# Mutating a nanobody against a PadR family regulator

The starting design is a nanobody that sits across helices, strands and loops of a PadR family transcriptional regulator from Weissella confusa. Every structure and every change in binding described here is a prediction, not a measurement.

Target sequence: MNNSQMLKGILSGVVLHVIAEGPIYGYELVTRLRELGFTDITGGTVYPIVQKMEKAGQLTSKQLPSPDGPNRKYLFISPTGEEFLTKFDQDWSALTSIVNNIIK

Starting nanobody: EVQLVESGGGVVQPGGSLRLSCAASGFTFSEYIMYWYRQAAGIERELIASILRSGYPKYVDSVKGRFTISRDNSENTMYLQMNSLRAEDTGLYYCAAADTKRGRPPSPEEFYYWGQGTLVTVSS

The two are predicted to dock like this:
């Protein structure tokens, strides 16, 4: 990951897309993002994004007690988050079309 | 009671197609995110596709472009159209539903309602 300013505007959409794949523990989200190619990403970057989206109603969380460790926070996409994904994909498609035409 | 019943599995040659169905009952189908998982012998179940309440589909890389998930909320049924099948697609295919409407969080083992699975065999 070599341009944090370029990625700053898209991480919310990317994070929400990963959450939309299925219910996921918050700590697994960072691992999943690294597998997808965000190899330098950390919880310090991801968790504030998750908190912001939860406050905005775009995702919900459930905490479960664990007999063998700390409580685990599951993340779920909300109906508001589903609307955001649709808009994000449309905006991304429009943006990449414009940029690709310029840089051809 | 919640029931998920998969159907449409069978034996097919590589490059062939199958269409799986998941008939759901016992819950308000349109309010649930639905999933397809598969399990090959000796491997843990893996998510392959999901479909949001809105009908927005998601796929893992290994099936993108070959599989199409869809839902018909009026028939309480989810589908998986599988094209260009490969030997590595062989496995038991399960549908699942995420129950996120409860007033208290379920345990991890109770996040999903599961069907019993339908077998897909892709053999040369």
């Amino acid at each position: 990951m070599n341009n944090s300013q370029m990625l700053k505007g898209i991480l919310s959409g990317v994070v929400l897309h990963v959450i939309a794949e299925g219910p996921i523990y918050g700590y697994e989200l960072v691992t999943r993002l690294r597998e997808l190619g965000f190899t330098d990403i950390t919880g310090g970057t991801v968790y504030p994004i998750v908190q912001k989206m939860e406050k905005a109603g775009q995702l919900t969380s459930k905490q479960l007690p664990s007999p063998d460790g700390p409580n685990r926070k599951y993340l779920f996409i909300s109906p508001t988050g589903e609307e955001f994904l649709t808009k994000f994909d449309q905006d991304w498609s429009a943006l990449t079309s414009i940029v690709n035409n310029i840089i051809k | 009671e919640v029931q998920l019943v998969e159907s449409g599995g069978g034996v097919v040659q590589p490059g062939g197609s199958l269409r799986l169905s998941c008939a759901a009952s016992g819950f308000t189908f349109s309010e649930y995110i639905m999933y397809w998982y598969r399990q090959a012998a000796g491997i843990e179940r893996e998510l392959i596709a999901s479909i949001l309440r809105s009908g927005y589909p998601k796929y893992v890389d290994s099936v993108k472009g070959r599989f199409t998930i869809s839902r018909d909320n009026s028939e309480n049924t989810m589908y998986l159209q599988m094209n260009s099948l490969r030997a590595e697609d062989t496995g038991l295919y399960y549908c699942a539903a995420a129950d996120t409407k409860r007033g208290r969080p379920p345990s991890p083992e109770e996040f999903y309602y599961w069907g019993q699975g339908t077998l897909v065999t892709v053999s040369s």

Numbering runs sequentially along each chain rather than by an antibody scheme. Residues belong to the nanobody unless marked as the target's.

CDR2 lies mainly against the helices. S50 hydrogen-bonds to the backbone of target A20, L52 nestles beside it, and R53 and S54 engage target E82. Y56 and K58 hydrogen-bond to target D89 and H17, respectively. CDR3 covers target L64, Y74 and F76 on the strands and joins Y35 of CDR1 at the loop bearing target P23.

## Round 1: T100D+Y112R

T100 rests on target F76, and Y112 on target P23. The pair of mutations is predicted to be damaging, so the start remains the current lead. No reliable pose emerges; charges may suit these nonpolar partners poorly.

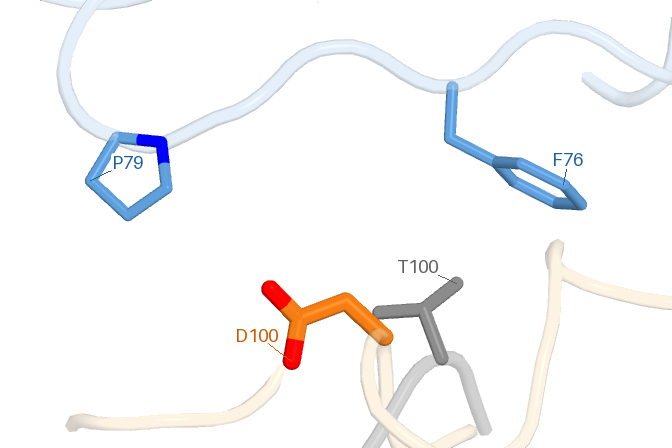
T100D near target F76 and P79, with the old side chain gray, the new one orange and target residues blue. Each close-up shows one of several predicted models, with close polar atoms joined by dashes; the text follows the consensus of the predictions, so the two can differ.

## Round 2: A98L+P108W

A98 grazes target P23, while P108 lies against target L64. The variant comes out ahead in the prediction and becomes the current lead.

L98 now presses on target P23, whereas W108 finds no lasting partner. R104 gains contact with target P65, Y35 and Y112 ease away from target P23, and S50 loses its hydrogen bond. Leucine's longer reach is a plausible benefit, though this round cannot separate the mutations.

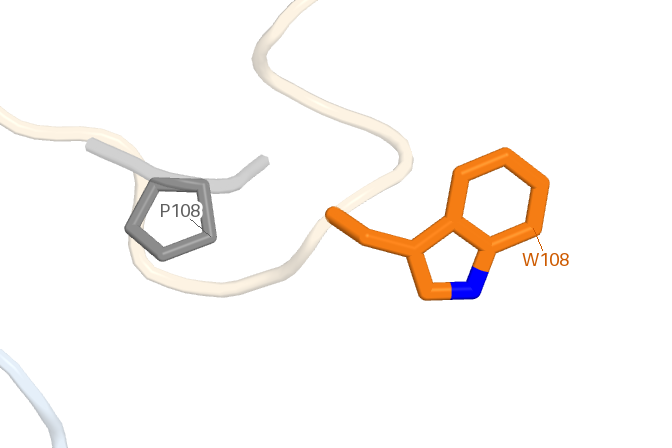
P108W, with the old binder laid onto the new pose and no target residue near enough to draw.

## Round 3: K58T+R102K

K58 hydrogen-bonds to target H17 and touches target A20, while R102 makes a backbone hydrogen bond with target K62. Together the mutations are expected to reduce affinity sharply. The model cannot place this variant, but threonine is probably too short to take over lysine's contacts.

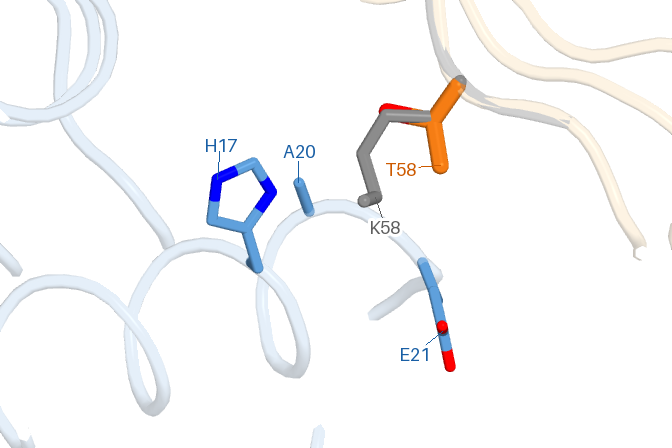
K58T laid onto the earlier pose, beside target H17, A20 and E21.

## Round 4: Y56N+K101Y

Y56 lies against target H17 and D89, hydrogen-bonding to the latter; K101 only brushes target K62. This variant falls far behind in the prediction. Its pose is uncertain, and losing the aromatic ring against the helices is one possible cause.

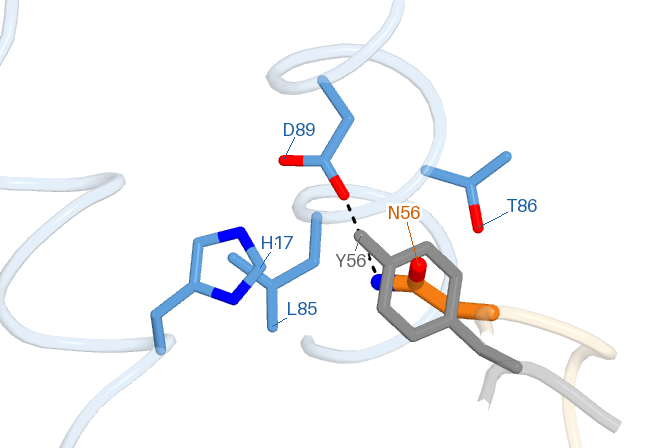
Y56N among target H17, L85, T86 and D89.

## Round 5: K58T+Y112D

K58 contacts target H17 and A20, and Y112 now just skims target G22 and P23. The combination is predicted to destabilize the complex greatly. No dependable pose results. Removing a positive charge while adding a negative one may be costly near acidic target E21.

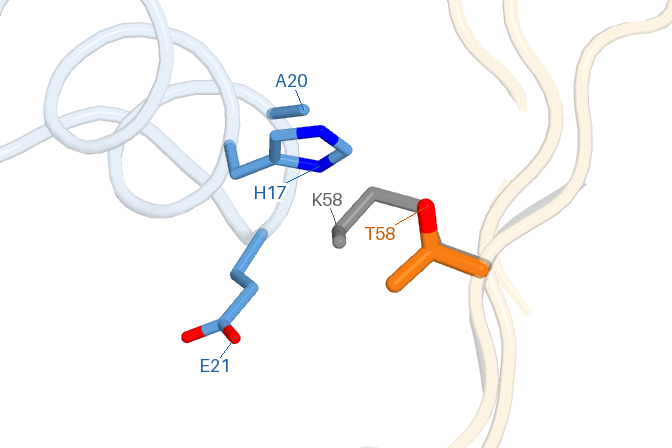
K58T superimposed on the earlier pose, with target H17, A20 and E21.

## Round 6: L52Y+T100A

L52 sits against target A20 and E82, and T100 against target F76. These mutations are expected to hurt badly. With no trustworthy structure, the reasons are tentative: tyrosine may crowd the helices, and alanine offers the target's ring less surface.

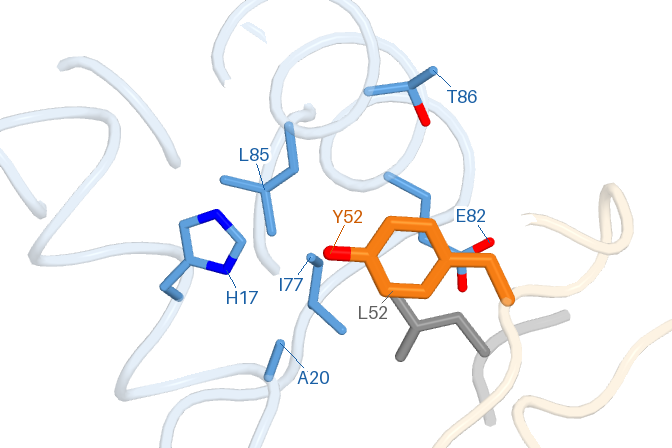
L52Y with nearby target residues, including A20, I77, E82 and L85.

## Round 7: R102T+R104G

R102 has its backbone hydrogen bond with target K62, and R104 leans on target P65. The pair is expected to enhance affinity and joins A98L+P108W in the current lead.

T102 and G104 merely graze target K62, so contacts do not explain the gain. Shedding two positive charges near that lysine may relieve repulsion.

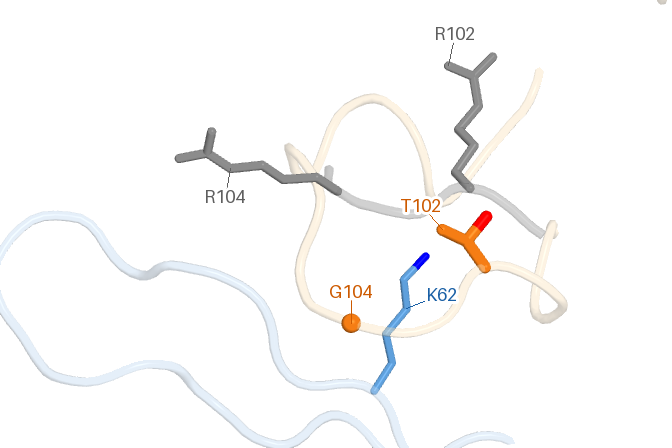
R102T+R104G near target K62, with the old binder laid onto the new pose.

## Round 8: L98V

In the current lead, L98 touches target P23 and F76. Valine is predicted to be tolerated, with no clear gain, so leucine stays.

V98 keeps both partners, while Y35 regains target P23 and both D99 and F111 reach target K62. Either branched hydrophobic side chain seems sufficient.

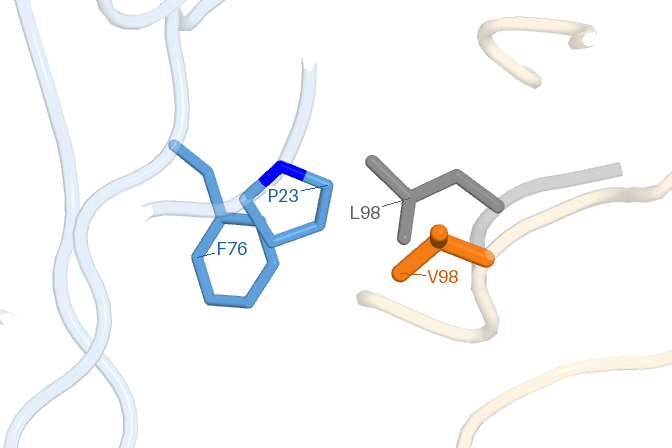
L98V beside target P23 and F76.

## Round 9: L52M+R53S

L52 contacts target A20, I77 and E82. R53 lies on target P79, hydrogen-bonds to the backbone of target I77, and holds target E82 through a salt bridge and a backbone hydrogen bond. The double mutation is predicted to be severely damaging.

The variant has no convincing placement. Serine cannot supply arginine's charge or reach, a likely cost, although methionine may contribute too.

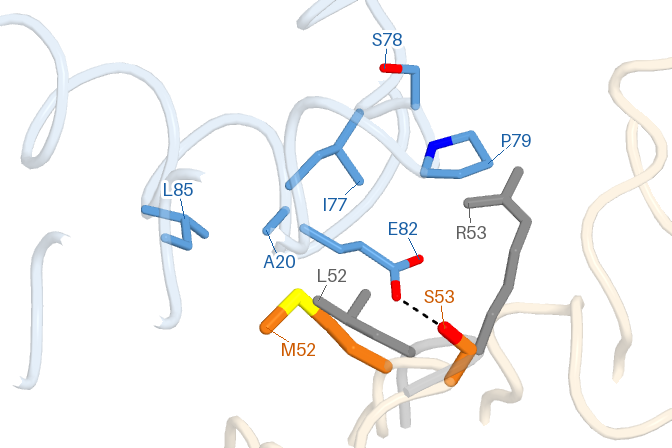
L52M+R53S with target A20, I77, S78, P79, E82 and L85.

## Round 10: P105S

P105 rests on target L64. Serine comes out about level in the prediction and is not carried forward. S105 only brushes target L64 and P65, suggesting that proline's contact contributes little.

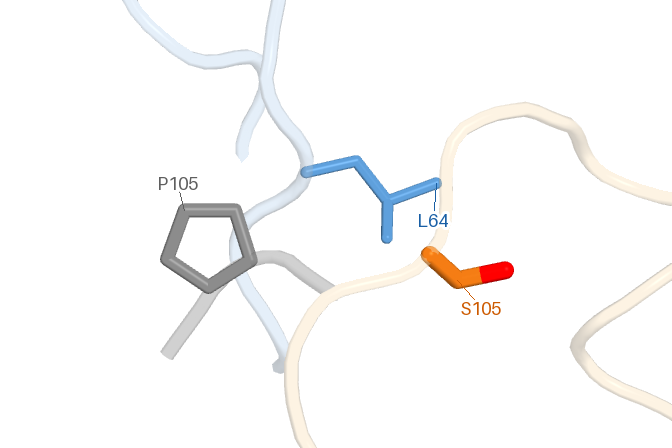
P105S near target L64, with the old binder laid onto the new pose.

## Round 11: I33M+T100I

I33, in CDR1, lightly touches target I77 and E82, while T100 meets target F76. Affinity is expected to stay about the same, and the current lead stands. Both new residues repeat the old contacts, so their side chains apparently find little more to grip.

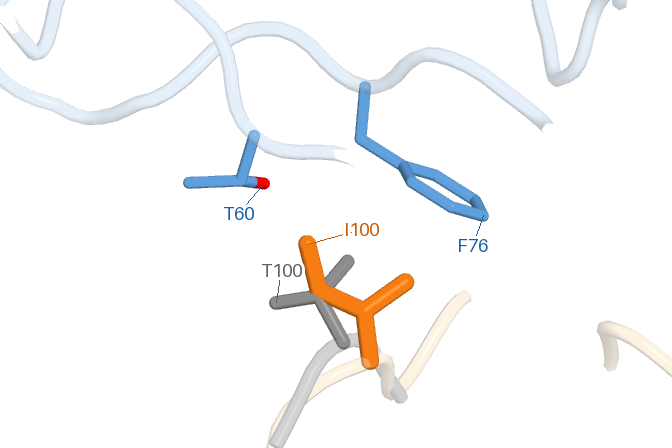
T100I beside target T60 and F76.

## Round 12: K58T

K58 stretches along target H17, A20 and E21, hydrogen-bonding to the histidine. On its own, K58T is expected to reduce affinity.

T58 retains only a faint contact with target H17, which suggests that lysine's reach and amino group matter. Rounds 3 and 5 show larger predicted losses, but they include other mutations and use an earlier lead.

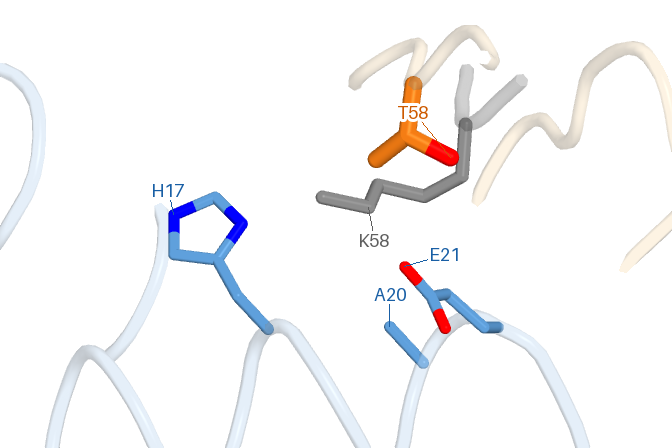
K58T with target H17, A20 and E21.

## Round 13: Y56Q+F111Y

Y56 touches target H17, L85 and D89, and F111 sits among target P23, L64, Y74 and F76. The variant comes out behind in the prediction.

Q56 keeps the hydrogen bond to target D89 but loses the ring's packing. Y111 contacts only target K62 and L64, perhaps because its hydroxyl fits the nonpolar patch poorly. S54 also loses a hydrogen bond to target E82, while S50 gains one to the backbone of target E21. Lost packing at either mutated site could explain the result.

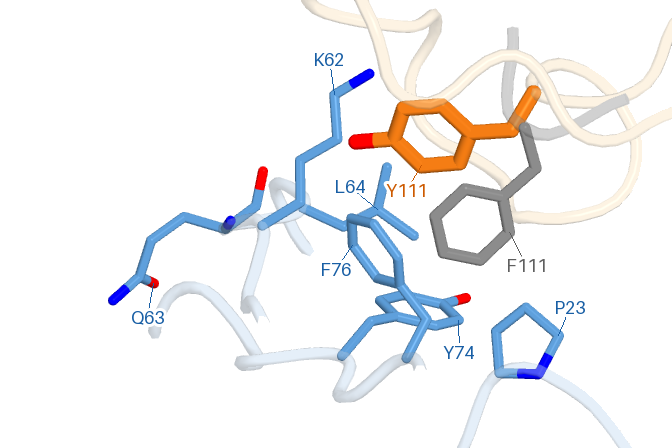
F111Y among target P23, K62, Q63, L64, Y74 and F76.

## Round 14: L52N+F111V

L52 lies against target A20, I77 and E82, while F111 spans target P23, L64, Y74 and F76. This pair is predicted to destabilize the complex strongly. The pose is unresolved, but a polar residue at 52 and a smaller one at 111 could weaken both packing sites at once.

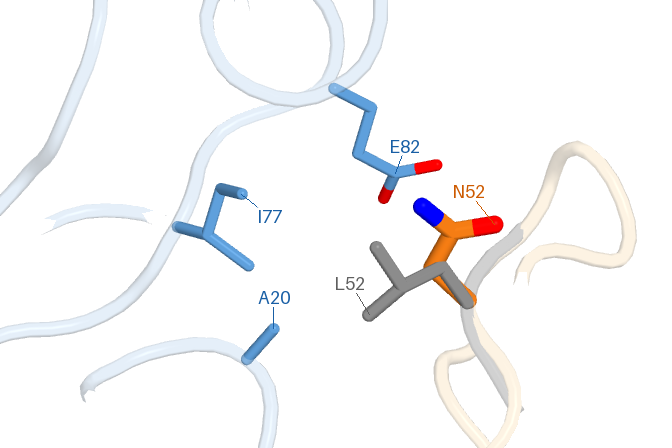
L52N laid onto the earlier pose, near target A20, I77 and E82.

## Round 15: S50G+L52F

In the current lead, S50 again hydrogen-bonds to the backbone of target A20, and L52 touches target A20, I77 and E82. The mutations are expected to hurt.

G50 has no stable contact, and F52 trades target I77 for target L85. S54 loses its hydrogen bonds to target E82, and Y56 shifts from target H17 to target T86. The bulkier ring may displace CDR2, or glycine may loosen it; new contacts from I33 and Y35 apparently do not compensate.

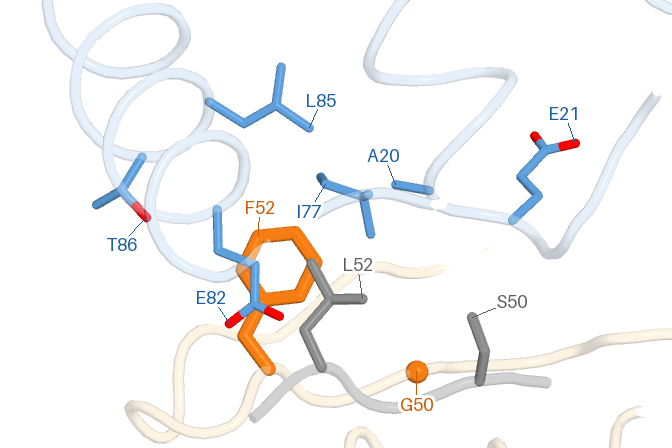
S50G+L52F with target A20, E21, I77, E82, L85 and T86.

## Round 16: W108P

W108 makes only glancing contact with target L64. Returning to the starting proline is predicted to be advantageous, and this variant becomes the current lead.

P108 now rests on target Y74, where its compact ring may fit more easily than tryptophan. In hindsight, this points to A98L as the helpful mutation in round 2, although the loop has changed since.

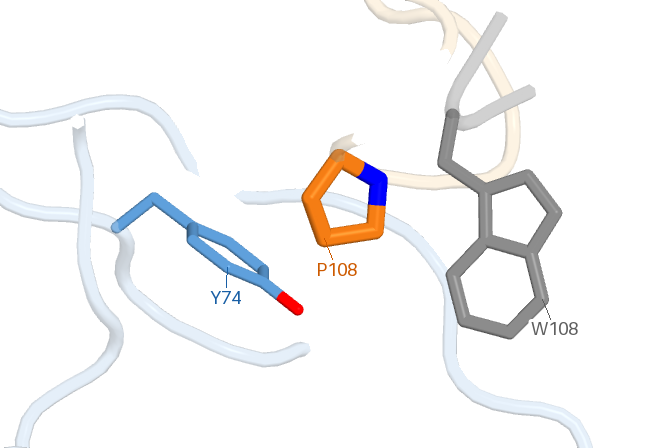
W108P beside target Y74, with the old binder laid onto the new pose.

## Round 17: Y56F+K58A

Y56 and K58 both lie against target H17, and they hydrogen-bond to target D89 and H17, respectively. The variant lands far behind in the prediction. No clear pose emerges. Neither new side chain can form those hydrogen bonds, a plausible cause, though the cost cannot be divided between them.

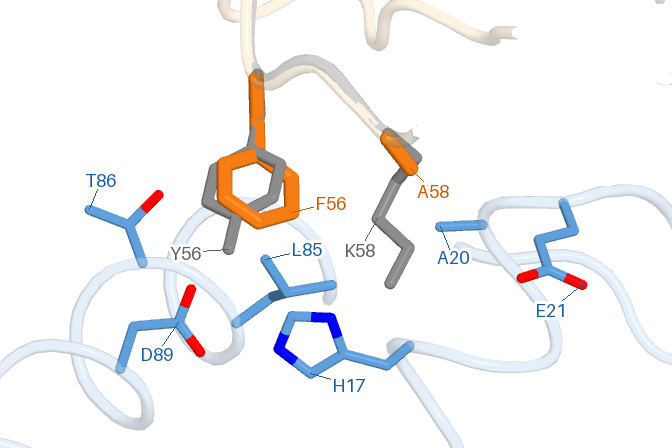
Y56F+K58A laid onto the earlier pose, with target residues including H17, A20 and D89.

## The resulting design: A98L+R102T+R104G

The best design is the lead from round 16. It comes out far ahead of the start in the prediction, and its interface is modelled with moderate confidence.

Final nanobody: EVQLVESGGGVVQPGGSLRLSCAASGFTFSEYIMYWYRQAAGIERELIASILRSGYPKYVDSVKGRFTISRDNSENTMYLQMNSLRAEDTGLYYCAALDTKTGGPPSPEEFYYWGQGTLVTVSS

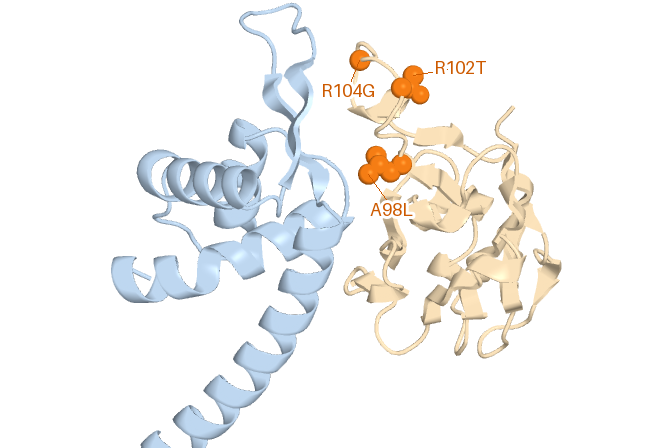
The whole final complex, with the target pale blue, the binder pale orange and side chains that differ from the start as orange spheres.

## What this target wants

Against the helices, the predictions favor keeping CDR2 intact: leucine at 52, arginine at 53 and serine at 54 around target E82, tyrosine at 56 reaching target D89, and lysine at 58 reaching target H17. Every variant that alters this loop falls behind, though only K58 is tested alone.

Over the strands and target P23, they favor nonpolar packing: leucine or valine at 98, proline rather than tryptophan at 108, and probably phenylalanine at 111. Threonine at 102 with glycine at 104 is preferred to two arginines near target K62, while isoleucine at 100 and serine at 105 appear acceptable.

The predictions argue against shortening K58. With less certainty, because the evidence comes from paired mutations, they also discourage aromatic or polar residues at 52, loss of the ring at 56, and charges at 100 or 112.